Mutations in a minibinder against a bacterial chemoreceptor zinc-binding domain

Target, a chemoreceptor zinc-binding domain-containing protein: MLHSEEIKNTIGAHGIWKQRLRRAIESGNGDFTVDKIKVDHQCDFGKWLHSLSSDEKNSPHWHNIQQLHAKFHIEAARLFELATQGKQQEALDAMLIGGDFARLSGQLTMAMVKWKSTIT

Starting minibinder, 92 residues: DEEFSEEEEEEFEKLLERLRKYEPGSRYKILEAVKDDDGEKVQLLAQIVVDGLNDPYFIDDFFKLLKKASKKQRKKLKKVFKDFLEEEEKEQ

Here is the predicted structure of the unmutated complex.
């Protein structure tokens, strides 16, 4: 059963994951690789999203969020790849408002808020 | 088009400091207050307040975007932040 507390906690996990990525890009270190970042079901948000029941996955909200989350991870991987190529400042600048990373993150979080509003 | 003064910047800094006292789960009410707003800029600023308040990198980004916002947009955000704070402080 989908609970609003799960959605709230999952949005928090998304924020923590973004901070970890920024630090990894900035330092060139961490437990990230381009291939691991591309796999959207390996982060806590993705694990939660894919752990839901078949009934919950039939929701248009789930499908929209799944697509946004996958696109977000593709963009995150692109930024991390820039950092591995020695273009750390370009990657950091691309995380700022106005870039696709920030846009996809905002769309994902707003979609989660909208889904939360339909529960109970 | 509208001036963004050091006084207004300080006002926002104080509001953000008060907002930091509440967990992200509570701050999502701010996103609901602006979800029907016509301006993407207001929604992006609210997004940073929800999950970026504890990262100076994103707070710097917040003020850069806020300086580009219209006076109407900044007034909207101040009202949304103040309303959230008043409601949460009453529930204390």

The site on the target is mostly helical. It includes a stretch from Ile7 to Arg22 that is rich in basic residues, a hydrophobic patch of Leu92, Met95 and the loop residues Leu96 and Ile97, and a helical face from Ala102 to Lys116. All structures and binding effects here are computed, not measured, and may be mistaken. Each design is compared with the parent sequence, the best found up to that point. Mutations are always in the binder.

The first design combines L44Y in helix 3 with Y57F in helix 4, and computed binding goes up sharply. The starting binder has no reliable docked position, whereas now Tyr44 lies against target Leu96, Ile97 and Ala102, and Phe57 against target Arg22, Leu92 and Leu96. A larger ring at 44 and the removal of a hydroxyl at 57 plausibly both suit this hydrophobic patch, but their contributions cannot be separated. This design becomes the parent sequence.

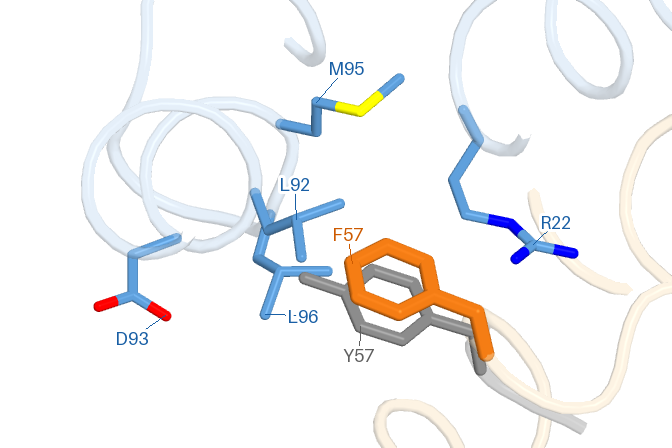
Y57F near target Arg22, Leu92, Met95 and Leu96, with the old side chain gray, the new one orange and target residues blue, as in all close-ups. In every panel, a dashed line is a polar contact in that particular model; the text goes by what most predictions agree on, which may be fewer bonds.

With E32D, in helix 2, computed binding stays about level. The shorter aspartate keeps the negative charge and rests on target Val113 as glutamate does. Binder Tyr28 trades contact with target Ile7 for a hydrogen bond to target Lys116. The parent keeps Glu32.

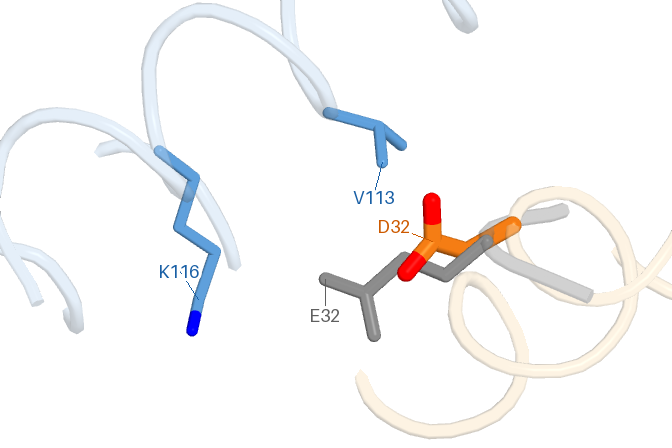
E32D beside target Val113 and Lys116.

E40N, in helix 3, also leaves computed binding essentially unchanged. Glu40 touches target Ile97, while asparagine makes no lasting contact, so that touch appears dispensable. The mutation is not retained.

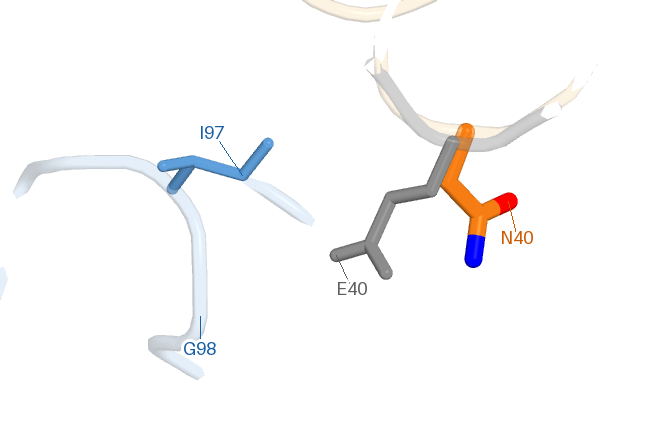
E40N near target Ile97 and Gly98.

Q47R, also in helix 3, sends computed binding steeply down. Gln47 only grazes target Lys18, Ser105 and Gly106. Arginine instead meets target Ile97, with the binder docked differently. A long, positive side chain may be hard to accommodate so close to the target helix and Lys18.

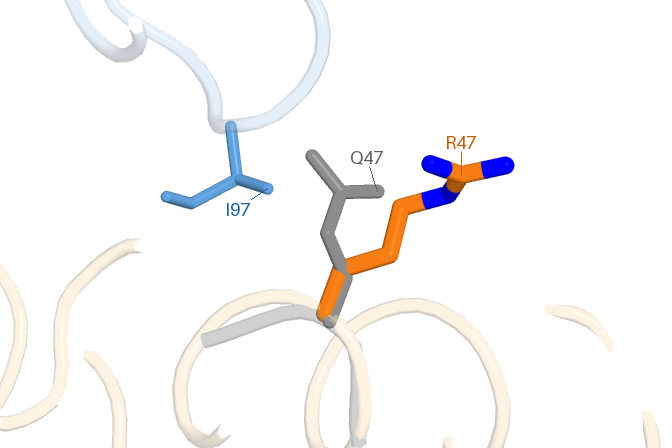
Q47R with target Ile97, the earlier binder superimposed on the new pose.

R27H, in helix 2, takes computed binding up. Neither residue has a persistent target contact, so the cause is unclear and presumably indirect. Elsewhere, binder Leu31 gains contact with target Val113, and binder Asp51 reaches target His14 and hydrogen bonds to Ser105, while Tyr28 and Tyr44 lose some packing. His27 enters the parent sequence.

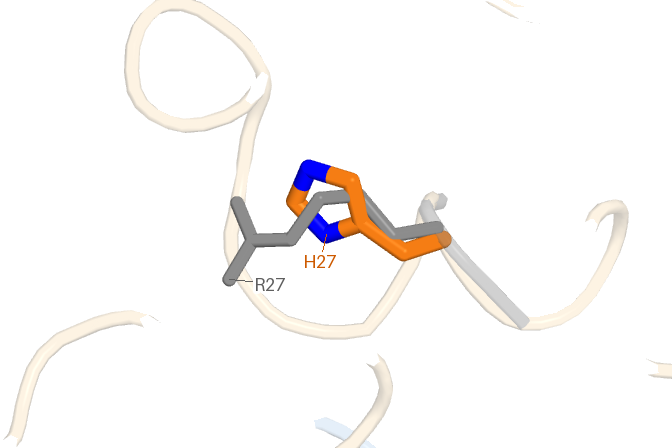
R27H, with no target residue near enough to be drawn.

For Q47K, computed binding goes far down. In the current parent, Gln47 sits against target Gly106 and hydrogen bonds to its backbone; with lysine, no dependable complex is predicted. Glycine leaves the helix backbone exposed to a close approach, and both basic substitutions suggest that a neutral amide suits this spot better than a long cation.

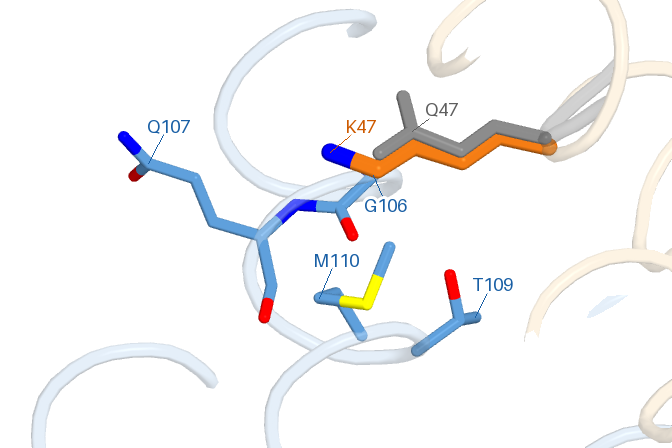
Q47K superimposed on the parent's pose, with target Gly106, Gln107, Thr109 and Met110.

F58L, in helix 4, brings a large fall in computed binding. Phe58 lies against target Lys18 and Met95, whereas leucine merely brushes Leu96. Binder Tyr28 and Leu31 lose packing too. Hydrophobicity alone seems insufficient here, and the reach and flat face of the ring probably matter.

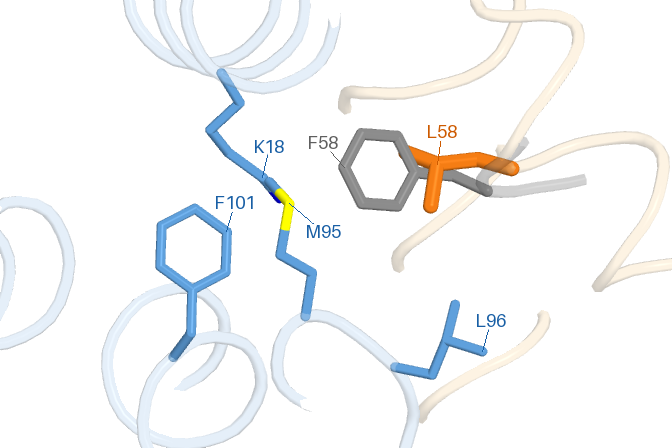
F58L among target Lys18, Met95, Leu96 and Phe101.

When D55V, in the loop before helix 4, is paired with F57H, computed binding drops heavily and the binder has no well-defined placement. In the parent, Asp55 touches target Gln19 and forms a salt bridge with Arg22, and Phe57 covers target Arg22, Leu92, Met95 and Leu96. Valine removes the charge and histidine brings a polar ring to a hydrophobic patch. Either or both could be responsible.

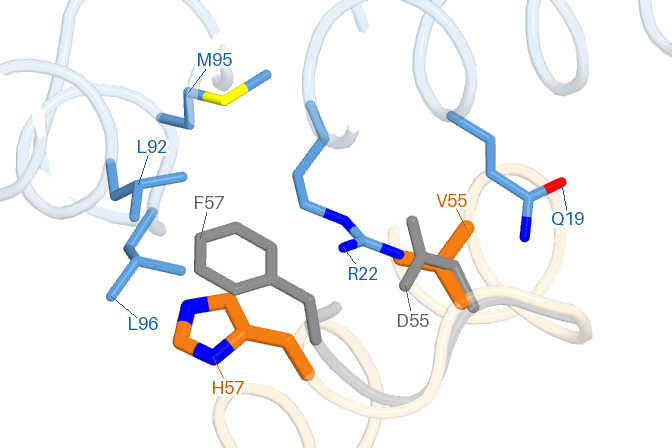
D55V and F57H superimposed on the parent's pose, with target Gln19, Arg22, Leu92, Met95 and Leu96.

E32P lowers computed binding greatly, leaving no reliable complex. Glu32 in this parent both rests on target Val113 and forms a salt bridge with Lys116. Proline cannot pair with the lysine and, lacking a backbone NH, may also distort helix 2.

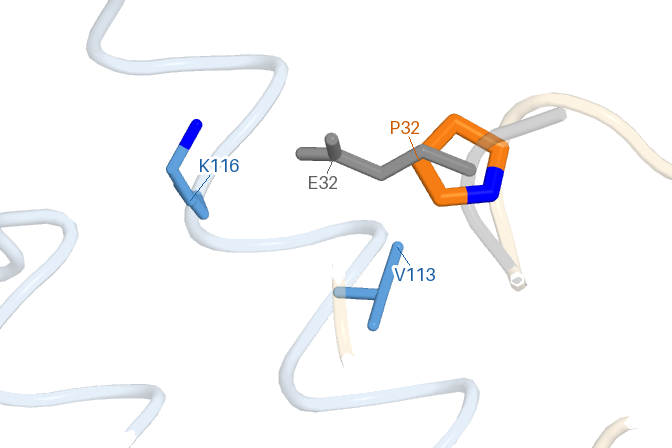
E32P superimposed on the parent's pose, beside target Val113 and Lys116.

With E32W, computed binding again goes far down, and the docking becomes uncertain. Tryptophan might be expected to cover target Val113 well, but it gives up the charge pairing with Lys116 and may be too bulky for the space.

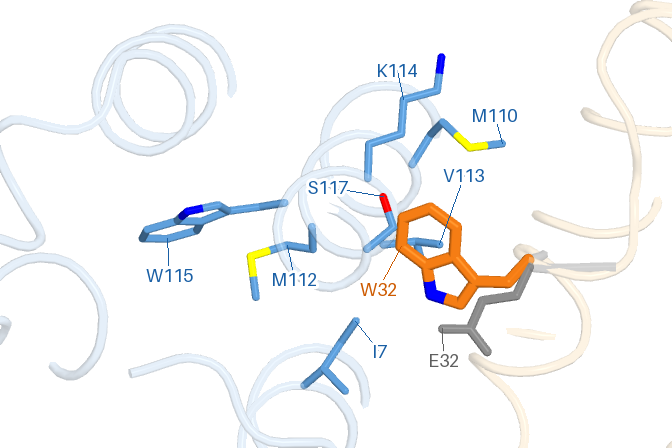
E32W superimposed on the parent's pose, with surrounding target residues including Ile7, Met110 and Val113.

D51N, in helix 3, causes a steep decline in computed binding, with no convincing bound arrangement. Asp51 packs against target His14 and Lys18, forms a salt bridge with Lys18 and hydrogen bonds to Ser105. Asparagine is almost the same shape but neutral, which points to the negative charge as the important feature.

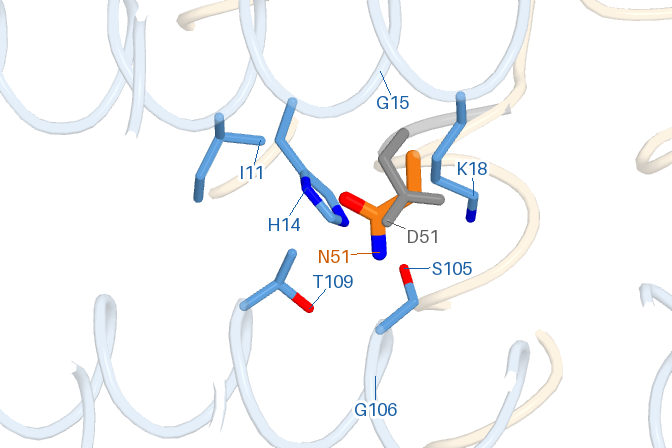
D51N superimposed on the parent's pose, near target His14, Lys18, Ser105 and Thr109.

Y44L and F58Q together push computed binding far down. The restored Leu44 only skims target Ile97, as tyrosine does in this parent. Gln58 hydrogen bonds to target Lys18 but gives up the ring's packing on Lys18 and Met95, and binder Gln47 loses its hydrogen bond to target Gly106. The result agrees with F58L in suggesting a need for the ring, although Y44L may contribute.

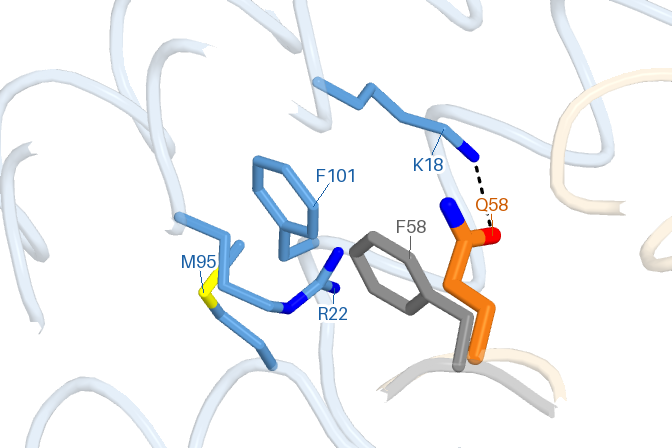
F58Q with target Lys18, Arg22, Met95 and Phe101.

Computed binding for E32Q goes down. Glutamine still touches target Val113 but cannot form the salt bridge with Lys116, and binder Ser26, Tyr28 and Leu31 each lose some packing. Since aspartate is tolerated in an earlier parent, charge seems to matter more than exact length.

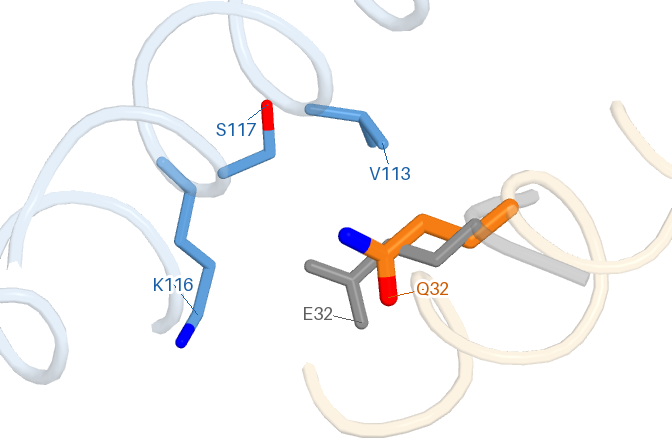
E32Q beside target Val113, Lys116 and Ser117.

L65V, in helix 4, moves computed binding up. Both side chains contact target Ile97, but the smaller valine may let the binder settle closer to that loop. Binder Tyr44 regains target Leu96 and hydrogen bonds to the Ile97 backbone, and Tyr28 regains target Ile11. The gain comes despite loss of the Glu32 salt bridge and the Gln47 hydrogen bond. Val65 joins the parent sequence.

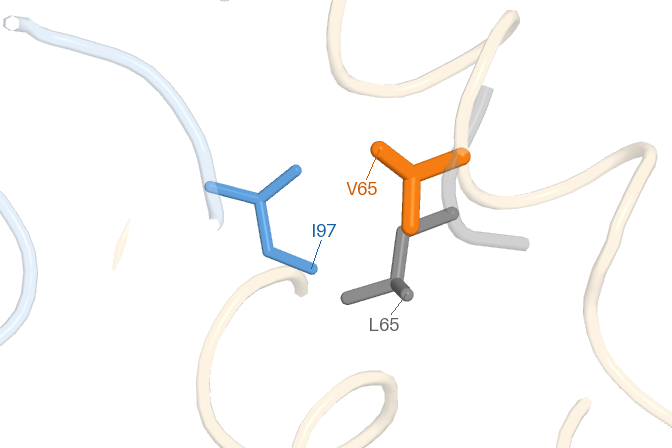
L65V next to target Ile97.

With D55P, computed binding falls a long way. Proline barely reaches target Gln19 and cannot replace the salt bridge from Asp55 to target Arg22. Distant contacts shift as well, with binder Glu23 and Ser26 leaving target Lys8. The lost charge, also missing in the design containing D55V, is a likely cause, though proline may reshape the loop too.

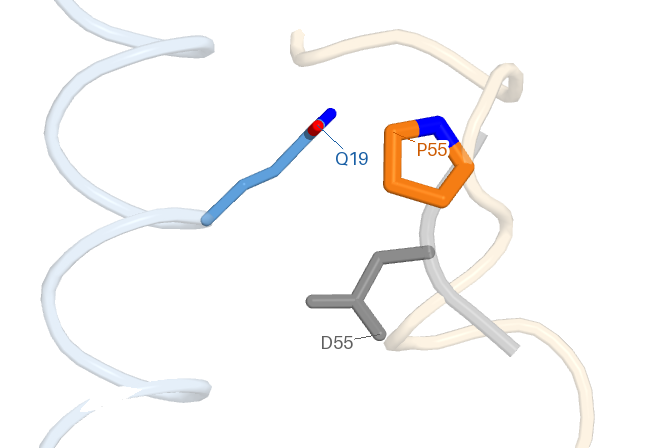
D55P with target Gln19, the earlier binder superimposed on the new pose.

E32R drives computed binding sharply down, and no trustworthy docking remains. Glu32 now only packs against target Val113, so a broken salt bridge is not the explanation. More likely, a long positive side chain is unwelcome near target Lys116.

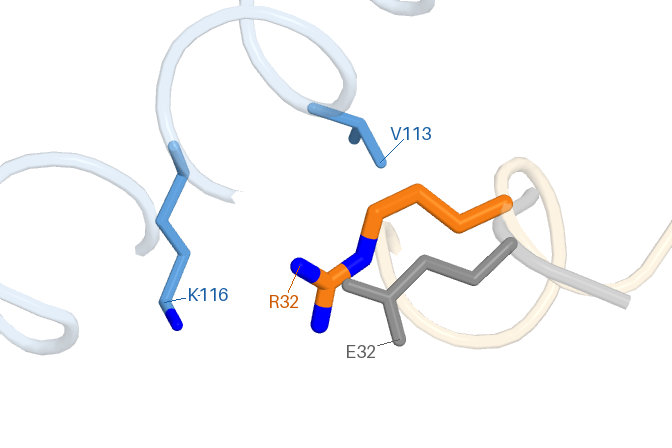
E32R superimposed on the parent's pose, beside target Val113 and Lys116.

Combining L31M in helix 2 with F57W makes little difference to computed binding. Met31 keeps leucine's contacts with target Thr109 and Met110 but not Val113. Trp57 keeps target Arg22, Leu92 and Leu96 but not Met95. These hydrophobic replacements appear tolerated as a pair, and neither is carried forward.

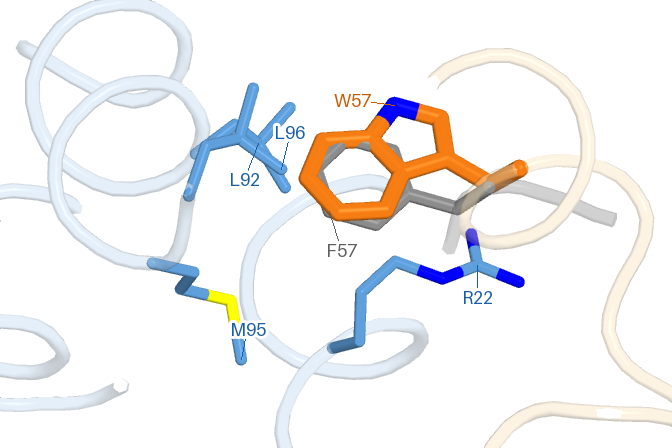
F57W against target Arg22, Leu92, Met95 and Leu96.

The best design overall is the parent sequence carrying R27H, L44Y, Y57F and L65V. Its computed binding is far above that of the starting binder, and its interface is predicted with confidence.

Final sequence: DEEFSEEEEEEFEKLLERLRKYEPGSHYKILEAVKDDDGEKVQYLAQIVVDGLNDPFFIDDFFKVLKKASKKQRKKLKKVFKDFLEEEEKEQ

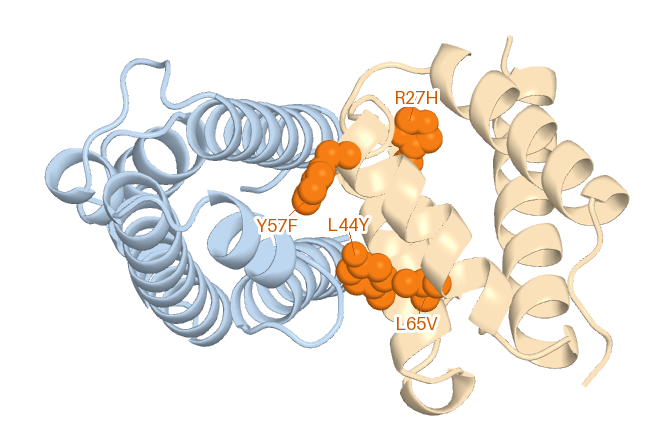
The final complex, with the target pale blue, the binder pale orange and side chains that differ from the start as orange spheres.

The predictions favor a binder that covers the target's hydrophobic patch with rings and meets its basic residues with acids. Binder Phe57, Phe58 and Tyr44, with the compact Val65, cover the patch from target Leu92 to Ile97. Phenylalanine is preferred to leucine at 58, while 57 appears to admit tryptophan, at least alongside Met31. On the other side of the site, binder Tyr28 spans target Ile7, Lys8, Ile11, Val113 and Lys116, although it is never mutated, and the hydrophobic residue at 31 covers target Thr109 and Met110. His27 is favored over arginine without touching the target.

Acidic side chains are favored at binder position 51, facing target Lys18, at 55, facing Arg22, and at 32, near Lys116, while the acid at 40 appears optional. Position 47 does best with the neutral glutamine against target Gly106. The changes to avoid, on these predictions, are positive charge at 32 or 47, neutralizing the acid at 32 or 51, proline at 32 or 55, tryptophan at 32, and removal of the ring at 58.